# Substitutions in a nanobody against a Mammaliicoccus DUF4440 protein

A tryptophan on a β-strand was the most distinctive residue of this site on the DUF4440 domain-containing protein from Mammaliicoccus. It shared the surface with charged strand and loop residues, and with helices bearing both polar and nonpolar side chains.

Target sequence: MTFIKQQFYELEISHLNANNREDKDIILNLLDENFKEIGKSGKIIKKSDIENNSLHTFEYKISEFVTEKIQKGIVLVTYKLFNETDNVTTNRSTLWIRKNSEWKMRFHQGTII

Starting binder, a 120-residue nanobody (VHH): EVQLLESGGGEVQPGGSLRLSCAASGFTVTINIMSWYRQAPGKQREWVSEILIGGSTKYAESVKGRFTISRDNAKNTLYLQMSSLRAEDTAVYYCAKVEVIDEDDLEFHWGQGTLVTVKP

Computed backbone of the complex, before any changes:
């Protein structure tokens, strides 16, 4: 795995990590202030919704992990996520933007397969 | 603004221990690649240890088994626990935030360093 691909893999893992999802400070620091998610139900989730609600934790396997540099400071990530807790598989997409010497999650979407 | 402040350096006898700290501000330690480097008098700065975003750690062969890198999210602080110190460990120790911008483009942010002296 290339250095830049490994970095984004670890950033996606930080977003999915159970401990980080229980202690939301790490998750909130990962998100851009204009973050938006479209959940697998189709519901739109904003950063403020994350601030005000509990996050689910789960066990998972990642496959088909791909990074694509859209332009300097903008990376699209896609992967397949098998949620071992509920046996649901989704295709995931994440848009990462570079801000203030950090990569921030700008957009995330999960779609049930 | 990214800032890194090292502390915990000092004089120690051979075989002794020190814990270095690197207080970070302007970014989150646990979602960035963090490293320790050191520079002995008259030598080039050399890599000592790193902790990856996912928590994996790596060490230079010369310190493996004696040094432990760790981090604390609540304090936004990186640590280097040094034990079994030797004269050749005498150096200024630097904390670094490392960002992979592209395959061939790394960005480093450095602290100002903390001096570790192991007495002969």
């Amino acid at each position: 795995m290339t250095f830049i691909k490994q970095q984004f893999y670890e950033l996606e893992i930080s977003h999915l990590n159970a401990n980080n999802r229980e202690d939301k400070d790490i998750i909130l620091n990962l998100l851009d202030e204009n973050f938006k998610e479209i959940g697998k139900s189709g519901k739109i989730i904003k950063k403020s919704d994350i601030e005000n609600n509990s996050l689910h934790t789960f066990e998972y396997k990642i496959s088909e992990f791909v990074t694509e540099k859209i332009q300097k400071g903008i990376v699209l990530v896609t992967y397949k996520l098998f949620n071992e807790t509920d046996n649901v598989t989704t295709n995931r997409s994440t848009l990462w933007i570079r801000k203030n010497s950090e990569w921030k999650m700008r957009f995330h979407q999960g779609t049930i397969i | 603004e990214v800032q890194l402040l090292e502390s915990g350096g000092g004089e120690v006898q051979p075989g002794g221990s020190l814990r270095l700290s690197c207080a970070a501000s302007g970014f989150t330690v646990t979602i960035n690649i963090m490293s320790w480097y050191r520079q002995a008098p008259g030598k080039q700065r050399e890599w000592v240890s790193e902790i990856l975003i996912g928590g994996s750690t790596k060490y230079a062969e010369s310190v493996k088994g004696r040094f432990t890198i760790s981090r604390d999210n609540a304090k936004n602080t990186l640590y280097l626990q040094m034990s079994s110190l030797r004269a050749e460990d005498t150096a200024v120790y630097y904390c670094a935030k490392v960002e992979v911008i592209d395959e061939d483009d790394l960005e480093f942010h450095w602290g100002q360093g903390t001096l570790v002296t192991v007495k002969p």

All structures and effects on binding described here came from computational prediction, not from experiment. Residues are numbered sequentially along each chain, without an antibody numbering scheme.

In the starting model, the binder's CDR1 loop lay against target Asn29, Leu30 and Glu102, and CDR2 met target Glu10 and Leu11. CDR3 reached from the target's first helix to its Lys69, Arg98 and Trp103. A script chose the substitutions, and each round was built on and compared with the current lead, initially the starting design.

## Round 1: Gly26→Arg

Gly26→Arg in CDR1 was predicted to be neutral and was not kept. Glycine only grazed target Glu102, and arginine did the same, forming no salt bridge despite its complementary charge.

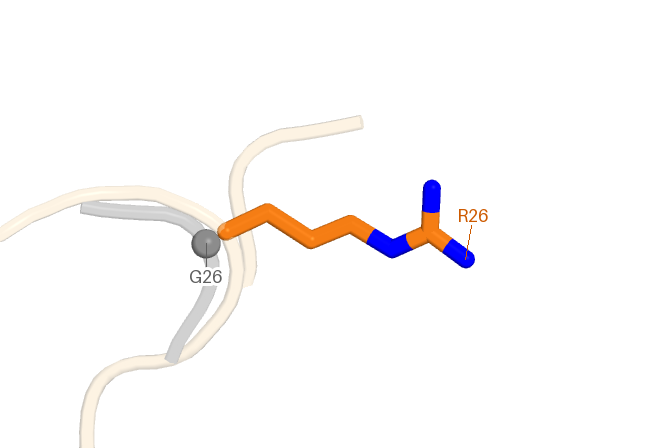
Gly26→Arg, with the old side chain gray and the new one orange; target residues, blue in other close-ups, are too distant to be drawn. In every panel, a dashed line is a polar contact in that particular model; the text follows the consensus of the predictions, so the two can differ.

## Round 2: Thr28→Asp + Ile31→Val + Val100→Glu

This combination was predicted to weaken binding greatly. In CDR1, Thr28 had hydrogen-bonded to target Asn29, and Ile31 had rested against target Asn29 and Leu30. Val100 in CDR3 had nestled among target Phe3, Ile4 and Gln7, a largely nonpolar patch where a carboxylate would probably be costly to bury. The variant could not be placed reliably, so the cause stayed uncertain.

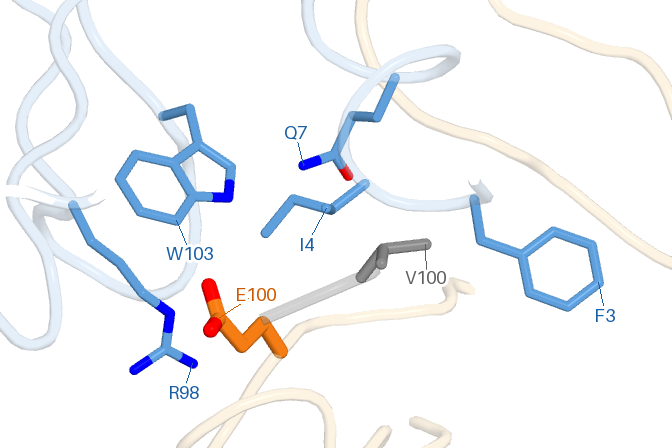
Val100→Glu, laid onto the earlier design's pose, with target Phe3, Ile4, Gln7 and Trp103.

## Round 3: Leu52→Lys + Asp102→Gly

Predicted binding was sharply reduced by this pair, and no dependable complex emerged. Leu52 in CDR2 had leaned on target Glu10, while Asp102 in CDR3 had formed a salt bridge with target Lys69. Lysine could in principle pair with that glutamate, but glycine removed an existing charge pair and may have loosened CDR3.

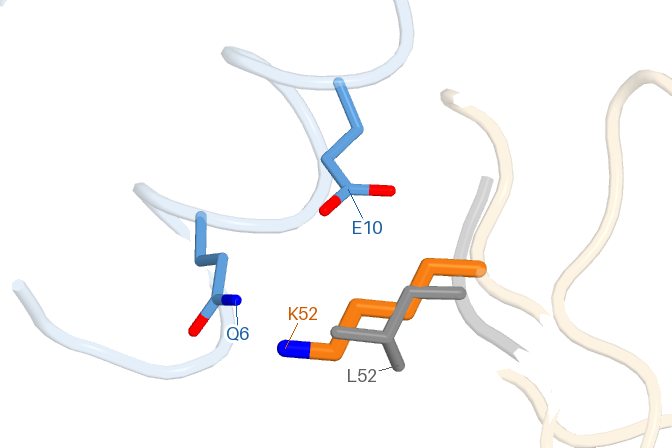
Leu52→Lys with target Gln6 and Glu10.

## Round 4: Ile31→Val + Ile53→Asp + Glu99→Asp

These substitutions were predicted to be strongly deleterious, leaving the binding geometry unresolved. Ile53 in CDR2 had lain against target Glu10 and Leu11, where aspartate would face a like charge and a hydrocarbon. Shortening binder Glu99 may also have disrupted its salt bridge to target Arg98 and hydrogen bond to target Trp103, while binder Val31 offered less bulk for packing.

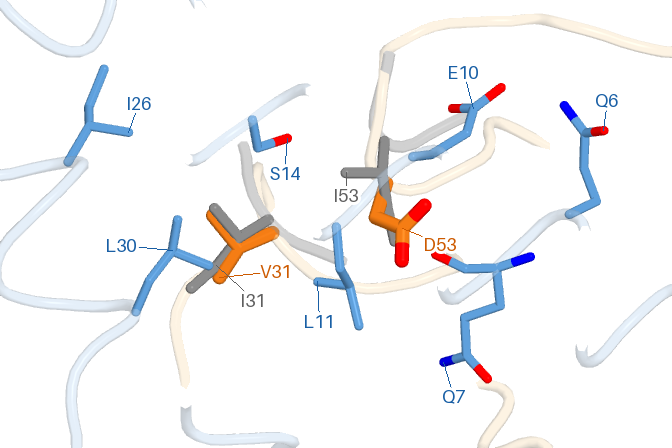
Ile53→Asp + Ile31→Val with target Glu10, Leu11, Ile26 and Leu30.

## Round 5: Ile53→Tyr + Gly54→Arg + Glu103→Asp

Together, these were predicted to weaken binding severely. Two bulky side chains entered CDR2, where Ile53 had fitted against target Glu10 and Leu11 and Gly54 had just skimmed that glutamate. In CDR3, the acid touching target Thr2 was shortened. Crowding at the helix was plausible, but there was no trustworthy model of the complex to confirm it.

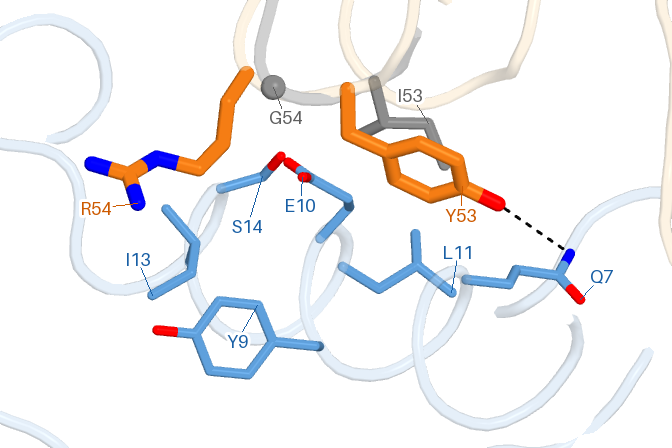
Ile53→Tyr + Gly54→Arg with target Tyr9, Glu10, Leu11, Ile13 and Ser14.

## Round 6: Asn32→Asp + Glu99→Thr

With this pair, predicted binding was greatly reduced and the nanobody's position became uncertain. Asn32 in CDR1 had hydrogen-bonded to target Glu102, and aspartate replaced its donor group with a potentially repulsive charge. Threonine at binder position 99 could not preserve the salt bridge to target Arg98. Either change might have contributed.

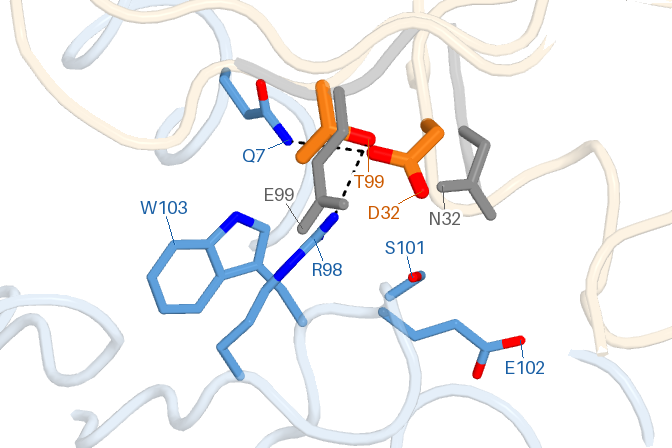
Glu99→Thr + Asn32→Asp with target Arg98, Ser101, Glu102 and Trp103.

## Round 7: Leu52→His + Ile53→Val + Asp102→Ile

The trio was predicted to be highly deleterious. It altered both CDR2 side chains that had rested on target Glu10, trimmed the one reaching target Leu11, and removed the CDR3 charge paired with target Lys69. Without a credible bound structure, these possible costs could not be separated.

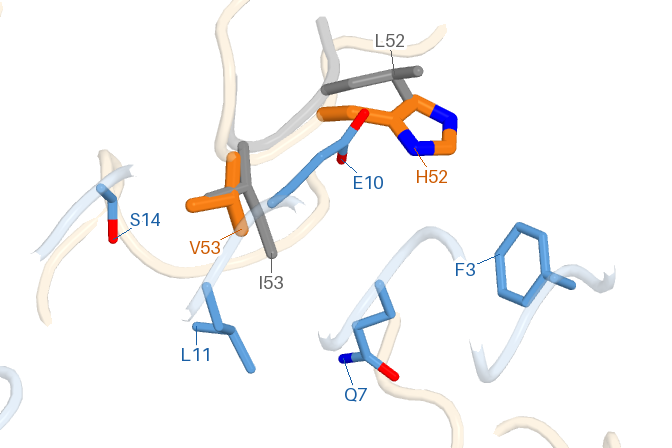
Ile53→Val + Leu52→His with target Gln7, Glu10, Leu11 and Ser14.

## Round 8: Ile31→Met + Leu52→Ala

These two substitutions were predicted to weaken binding markedly, and no reliable arrangement was found. Flexible methionine replaced a branched side chain beside target Asn29 and Leu30, and alanine removed most of the bulk facing target Glu10. Both new residues were nonpolar, suggesting that size or shape mattered at one or both positions.

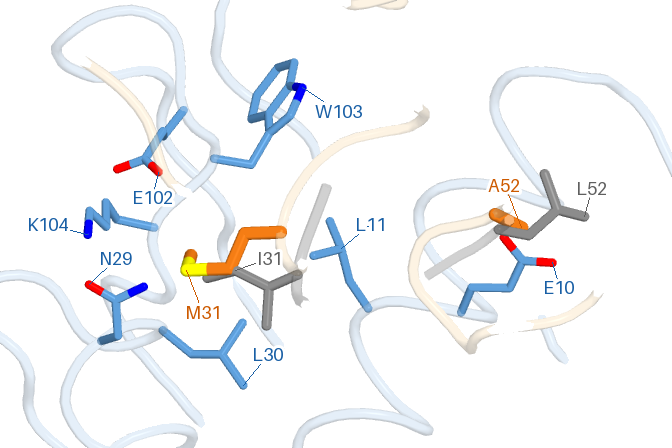
Ile31→Met + Leu52→Ala with target Glu10, Leu11, Asn29 and Leu30.

## Round 9: Ile53→His + Val100→Met + Glu103→Lys

Predicted binding was much reduced by this set, so the starting design remained the current lead. Histidine brought a polar ring to the position beside target Leu11, methionine lengthened the side chain facing target Phe3 and Ile4, and lysine reversed the charge next to target Thr2. The modelled complex was too uncertain to show which mattered.

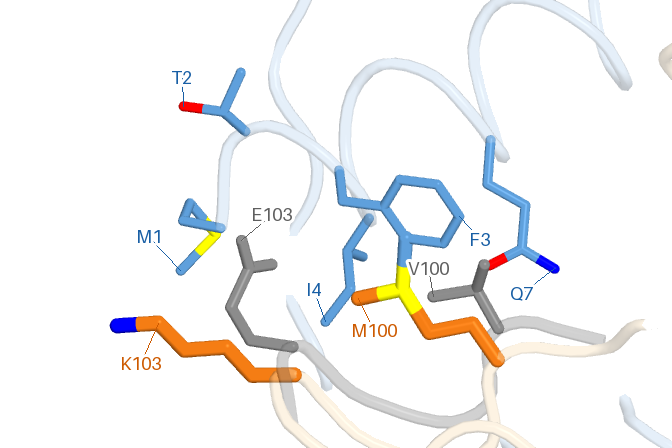
Val100→Met + Glu103→Lys with target Thr2, Phe3, Ile4 and Gln7.

## Round 10: Glu99→Leu

Glu99→Leu in CDR3 was predicted to strengthen binding greatly, and the variant became the current lead. Glutamate had made a salt bridge with target Arg98 and a hydrogen bond to target Trp103. Leucine gave up both, but still packed against target Arg98, Ser101 and Trp103 and added contact with target Glu102. Binder Glu107 also gained a hydrogen bond to target Ser101.

The glutamate's polar bonds may not have repaid the cost of shedding water near another acid. Leucine could cover the indole ring and neighbouring aliphatic atoms without that penalty.

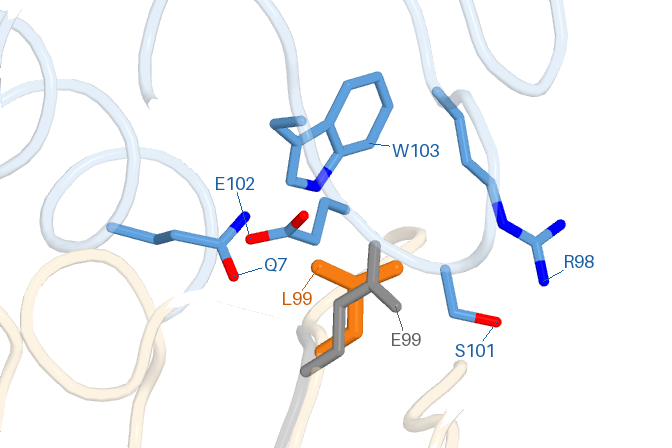
Glu99→Leu with target Arg98, Ser101, Glu102 and Trp103.

## Round 11: Leu99→Gln

Leu99→Gln was predicted to be deleterious, and leucine stayed. Glutamine hydrogen-bonded to target Arg98 and the backbone of target Ser101, but of leucine's packing it kept only that against target Glu102. Binder Glu107 also lost its bond to target Ser101. Even an uncharged polar group therefore seemed to suit this spot less well than a fitted hydrocarbon.

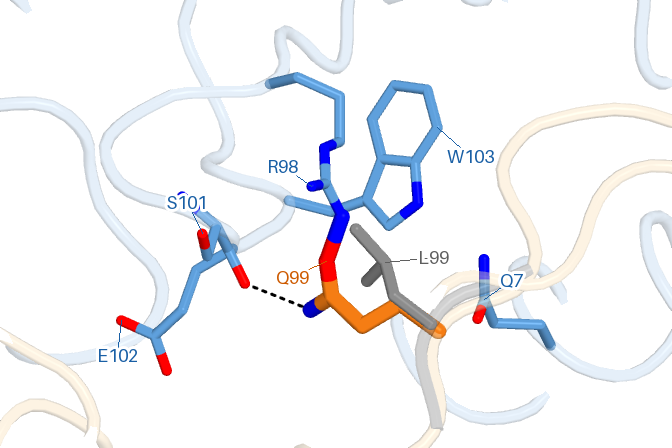
Leu99→Gln with target Arg98, Ser101, Glu102 and Trp103.

## Round 12: Leu52→Thr + Glu103→Asp

Predicted binding was improved by this pair, and both were carried forward. In CDR2, Thr52 hydrogen-bonded to target Glu10, which leucine had merely rested against. In CDR3, Glu103 had only brushed target Ile4 in the current lead, whereas Asp103 contacted target Thr2 and hydrogen-bonded to the backbone of target Phe3 and Ile4.

A hydroxyl suits a carboxylate partner, and aspartate is well suited to capping the free backbone amides at a helix's start. Neither substitution was tested alone, so the credit could not be divided.

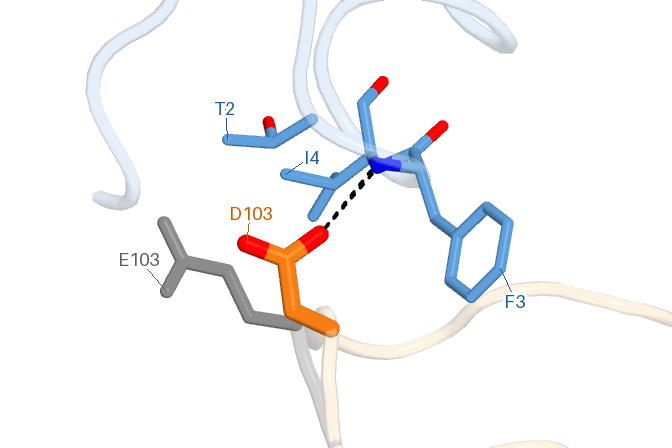
Glu103→Asp with target Thr2, Phe3 and Ile4.

## Round 13: Leu99→Ile + Glu107→Ala

This CDR3 pair was predicted to weaken binding substantially and was discarded. Binder Ile99 packed only against target Ser101, losing leucine's contacts with target Arg98, Glu102 and Trp103. Binder Ala107 forfeited the salt bridge to target Arg98 and the hydrogen bond to target Ser101. Phe27 and Thr28 in CDR1 lost contacts too. Isoleucine's branch near the backbone, the missing charge, or both may have unsettled the fit.

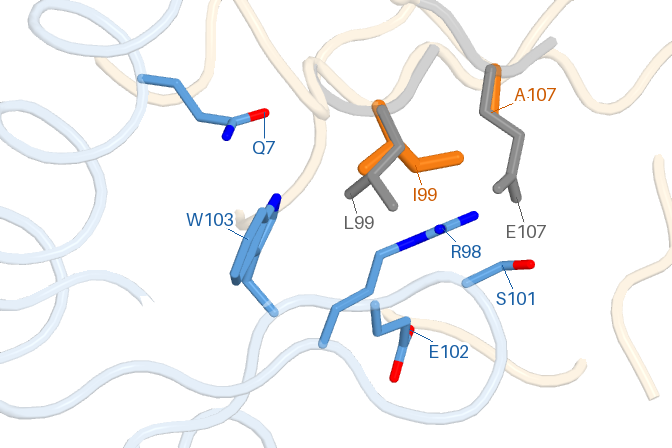
Leu99→Ile + Glu107→Ala with target Arg98, Ser101, Glu102 and Trp103.

## Round 14: Thr28→Ile + Ile31→Glu + Asp102→Tyr

The combination was predicted to be strongly deleterious and gave no convincing complex, so the lead stood. It removed the binder hydroxyl that had bonded to target Asn29, introduced a charge where isoleucine had met target Leu30, and abolished the salt bridge to target Lys69. Any of these could have played a part.

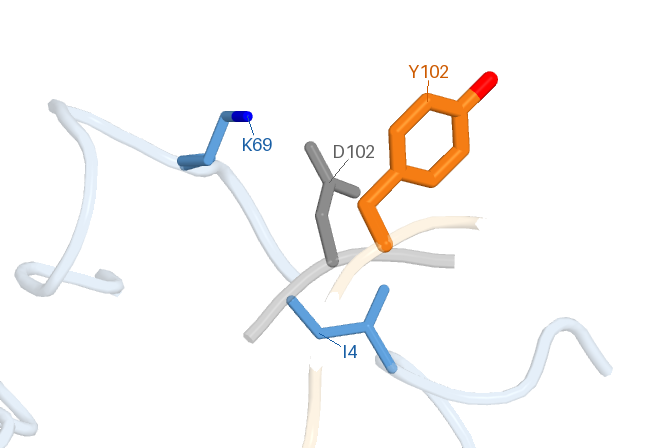
Asp102→Tyr, laid onto the earlier design's pose, with target Ile4 and Lys69.

## Round 15: Thr28→Leu + Val100→Ile + His109→Thr

These substitutions were predicted to be beneficial, and all three entered the current lead. Binder Leu28 gave up threonine's hydrogen bonds but lay against target Ile26 as well as Asn29. Binder Ile100 kept valine's packing with target Phe3, Ile4 and Gln7 and its backbone hydrogen bonds to target Gln7 and Trp103. In CDR3, His109 had scarcely reached target Ser101, and Thr109 made no consistent contact.

Elsewhere, binder Thr30, Ile33 and Glu107 gained packing against target Ile26, Gln7 and Ser101, respectively, while binder Phe27 and Asp103 lost theirs against target Glu102 and Thr2. Fuller nonpolar coverage of the helices may have explained the gain, though no single substitution could be credited.

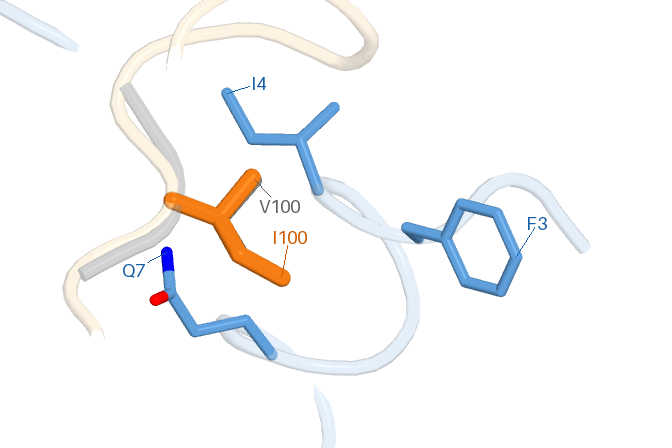
Val100→Ile with target Phe3, Ile4 and Gln7.

## Round 16: Asn32→His

Predicted binding was essentially unchanged by Asn32→His in CDR1, and asparagine was retained. Histidine preserved the hydrogen bond to target Glu102 and added packing against it. Either donor apparently served, with no evident benefit from the extra contact.

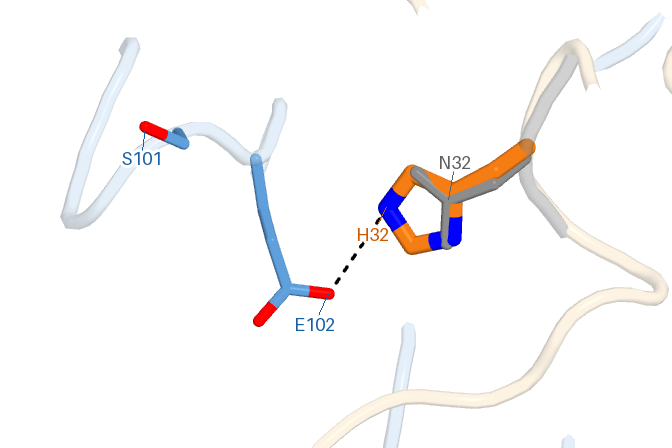
Asn32→His with target Ser101 and Glu102.

## Round 17: Asn32→His + Ile53→Arg

This pair was predicted to weaken binding greatly and was not adopted. Binder Arg53 formed a salt bridge with target Glu10 and still touched target Leu11, but the hydrogen bonds to that glutamate from binder Thr52 and the backbone at positions 53 and 54 disappeared. Binder His32 touched target Glu102 without bonding to it, and other packing shifted.

Because histidine alone had been neutral, arginine was the likelier cause, perhaps by displacing CDR2 from its hydrogen-bond network.

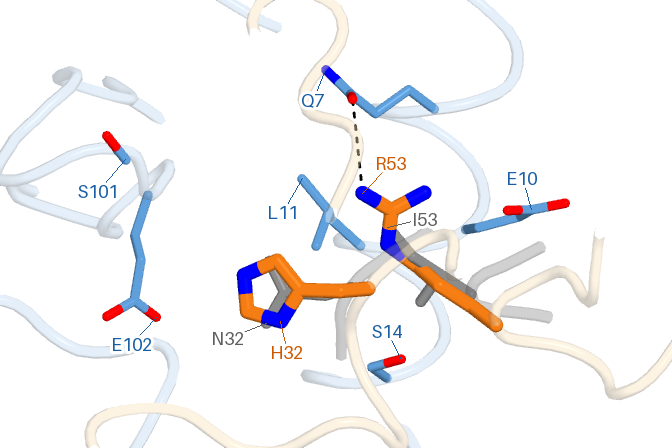
Ile53→Arg + Asn32→His with target Gln7, Glu10, Leu11 and Glu102.

## Round 18: Leu28→Ser + Ile53→Leu

Predicted binding was sharply reduced by these substitutions, and neither was kept. Binder Ser28 lost leucine's packing against target Ile26 and Asn29, making only glancing contacts. Binder Leu53 reproduced isoleucine's interactions with target Glu10 and Leu11. The CDR1 loss was the visible difference, although the contacts could not exclude a cost from altered branching in CDR2.

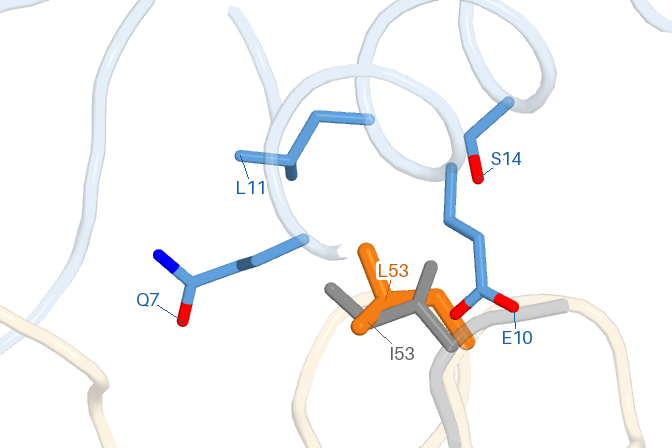
Ile53→Leu with target Gln7, Glu10, Leu11 and Ser14.

## The resulting design

The best design overall carried Thr28→Leu + Leu52→Thr + Glu99→Leu + Val100→Ile + Glu103→Asp + His109→Thr. Its predicted binding was greatly improved over the start, and its interface was modelled with confidence.

Final sequence: EVQLLESGGGEVQPGGSLRLSCAASGFLVTINIMSWYRQAPGKQREWVSEITIGGSTKYAESVKGRFTISRDNAKNTLYLQMSSLRAEDTAVYYCAKVLIIDDDDLEFTWGQGTLVTVKP

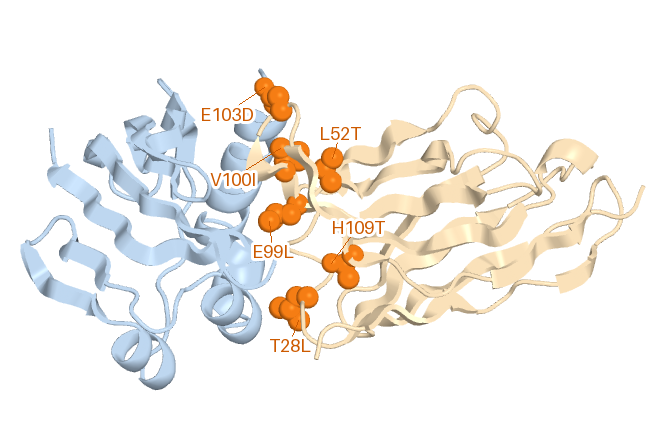
The whole final complex, with the target pale blue, the binder pale orange and side chains that differ from the start as orange spheres.

## What this target wanted from a binder

The predictions favored a nonpolar centre in CDR3. The clearest evidence was for leucine at binder position 99, against target Arg98 and Trp103, where it outperformed both glutamate and glutamine. Next to it, isoleucine or valine at position 100 fitted target Phe3 and Ile4. Acidic binder residues surrounded this centre in the final model: Asp102, Asp105 and Glu107 paired with target Lys69, Lys72 and Arg98, respectively, and Asp103 met the start of the target's first helix. Their individual contributions were not isolated.

In CDR2, the favored arrangement held target Glu10 with the Thr52 hydroxyl and the backbone of Ile53 and Gly54, while the isoleucine side chain covered target Leu11. In CDR1, it placed nonpolar Leu28 and Ile31 along target Ile26, Asn29 and Leu30, with a hydrogen-bond donor at binder position 32 facing target Glu102.

The predictions argued against polar side chains at binder position 99. With less certainty, because the substitutions came in groups, they also disfavored replacing binder Ile31 or Ile53, putting a charge at position 100, and removing the acids at positions 102 and 107. An added salt bridge or hydrogen bond was not favored when it came at the expense of close packing or an existing polar network.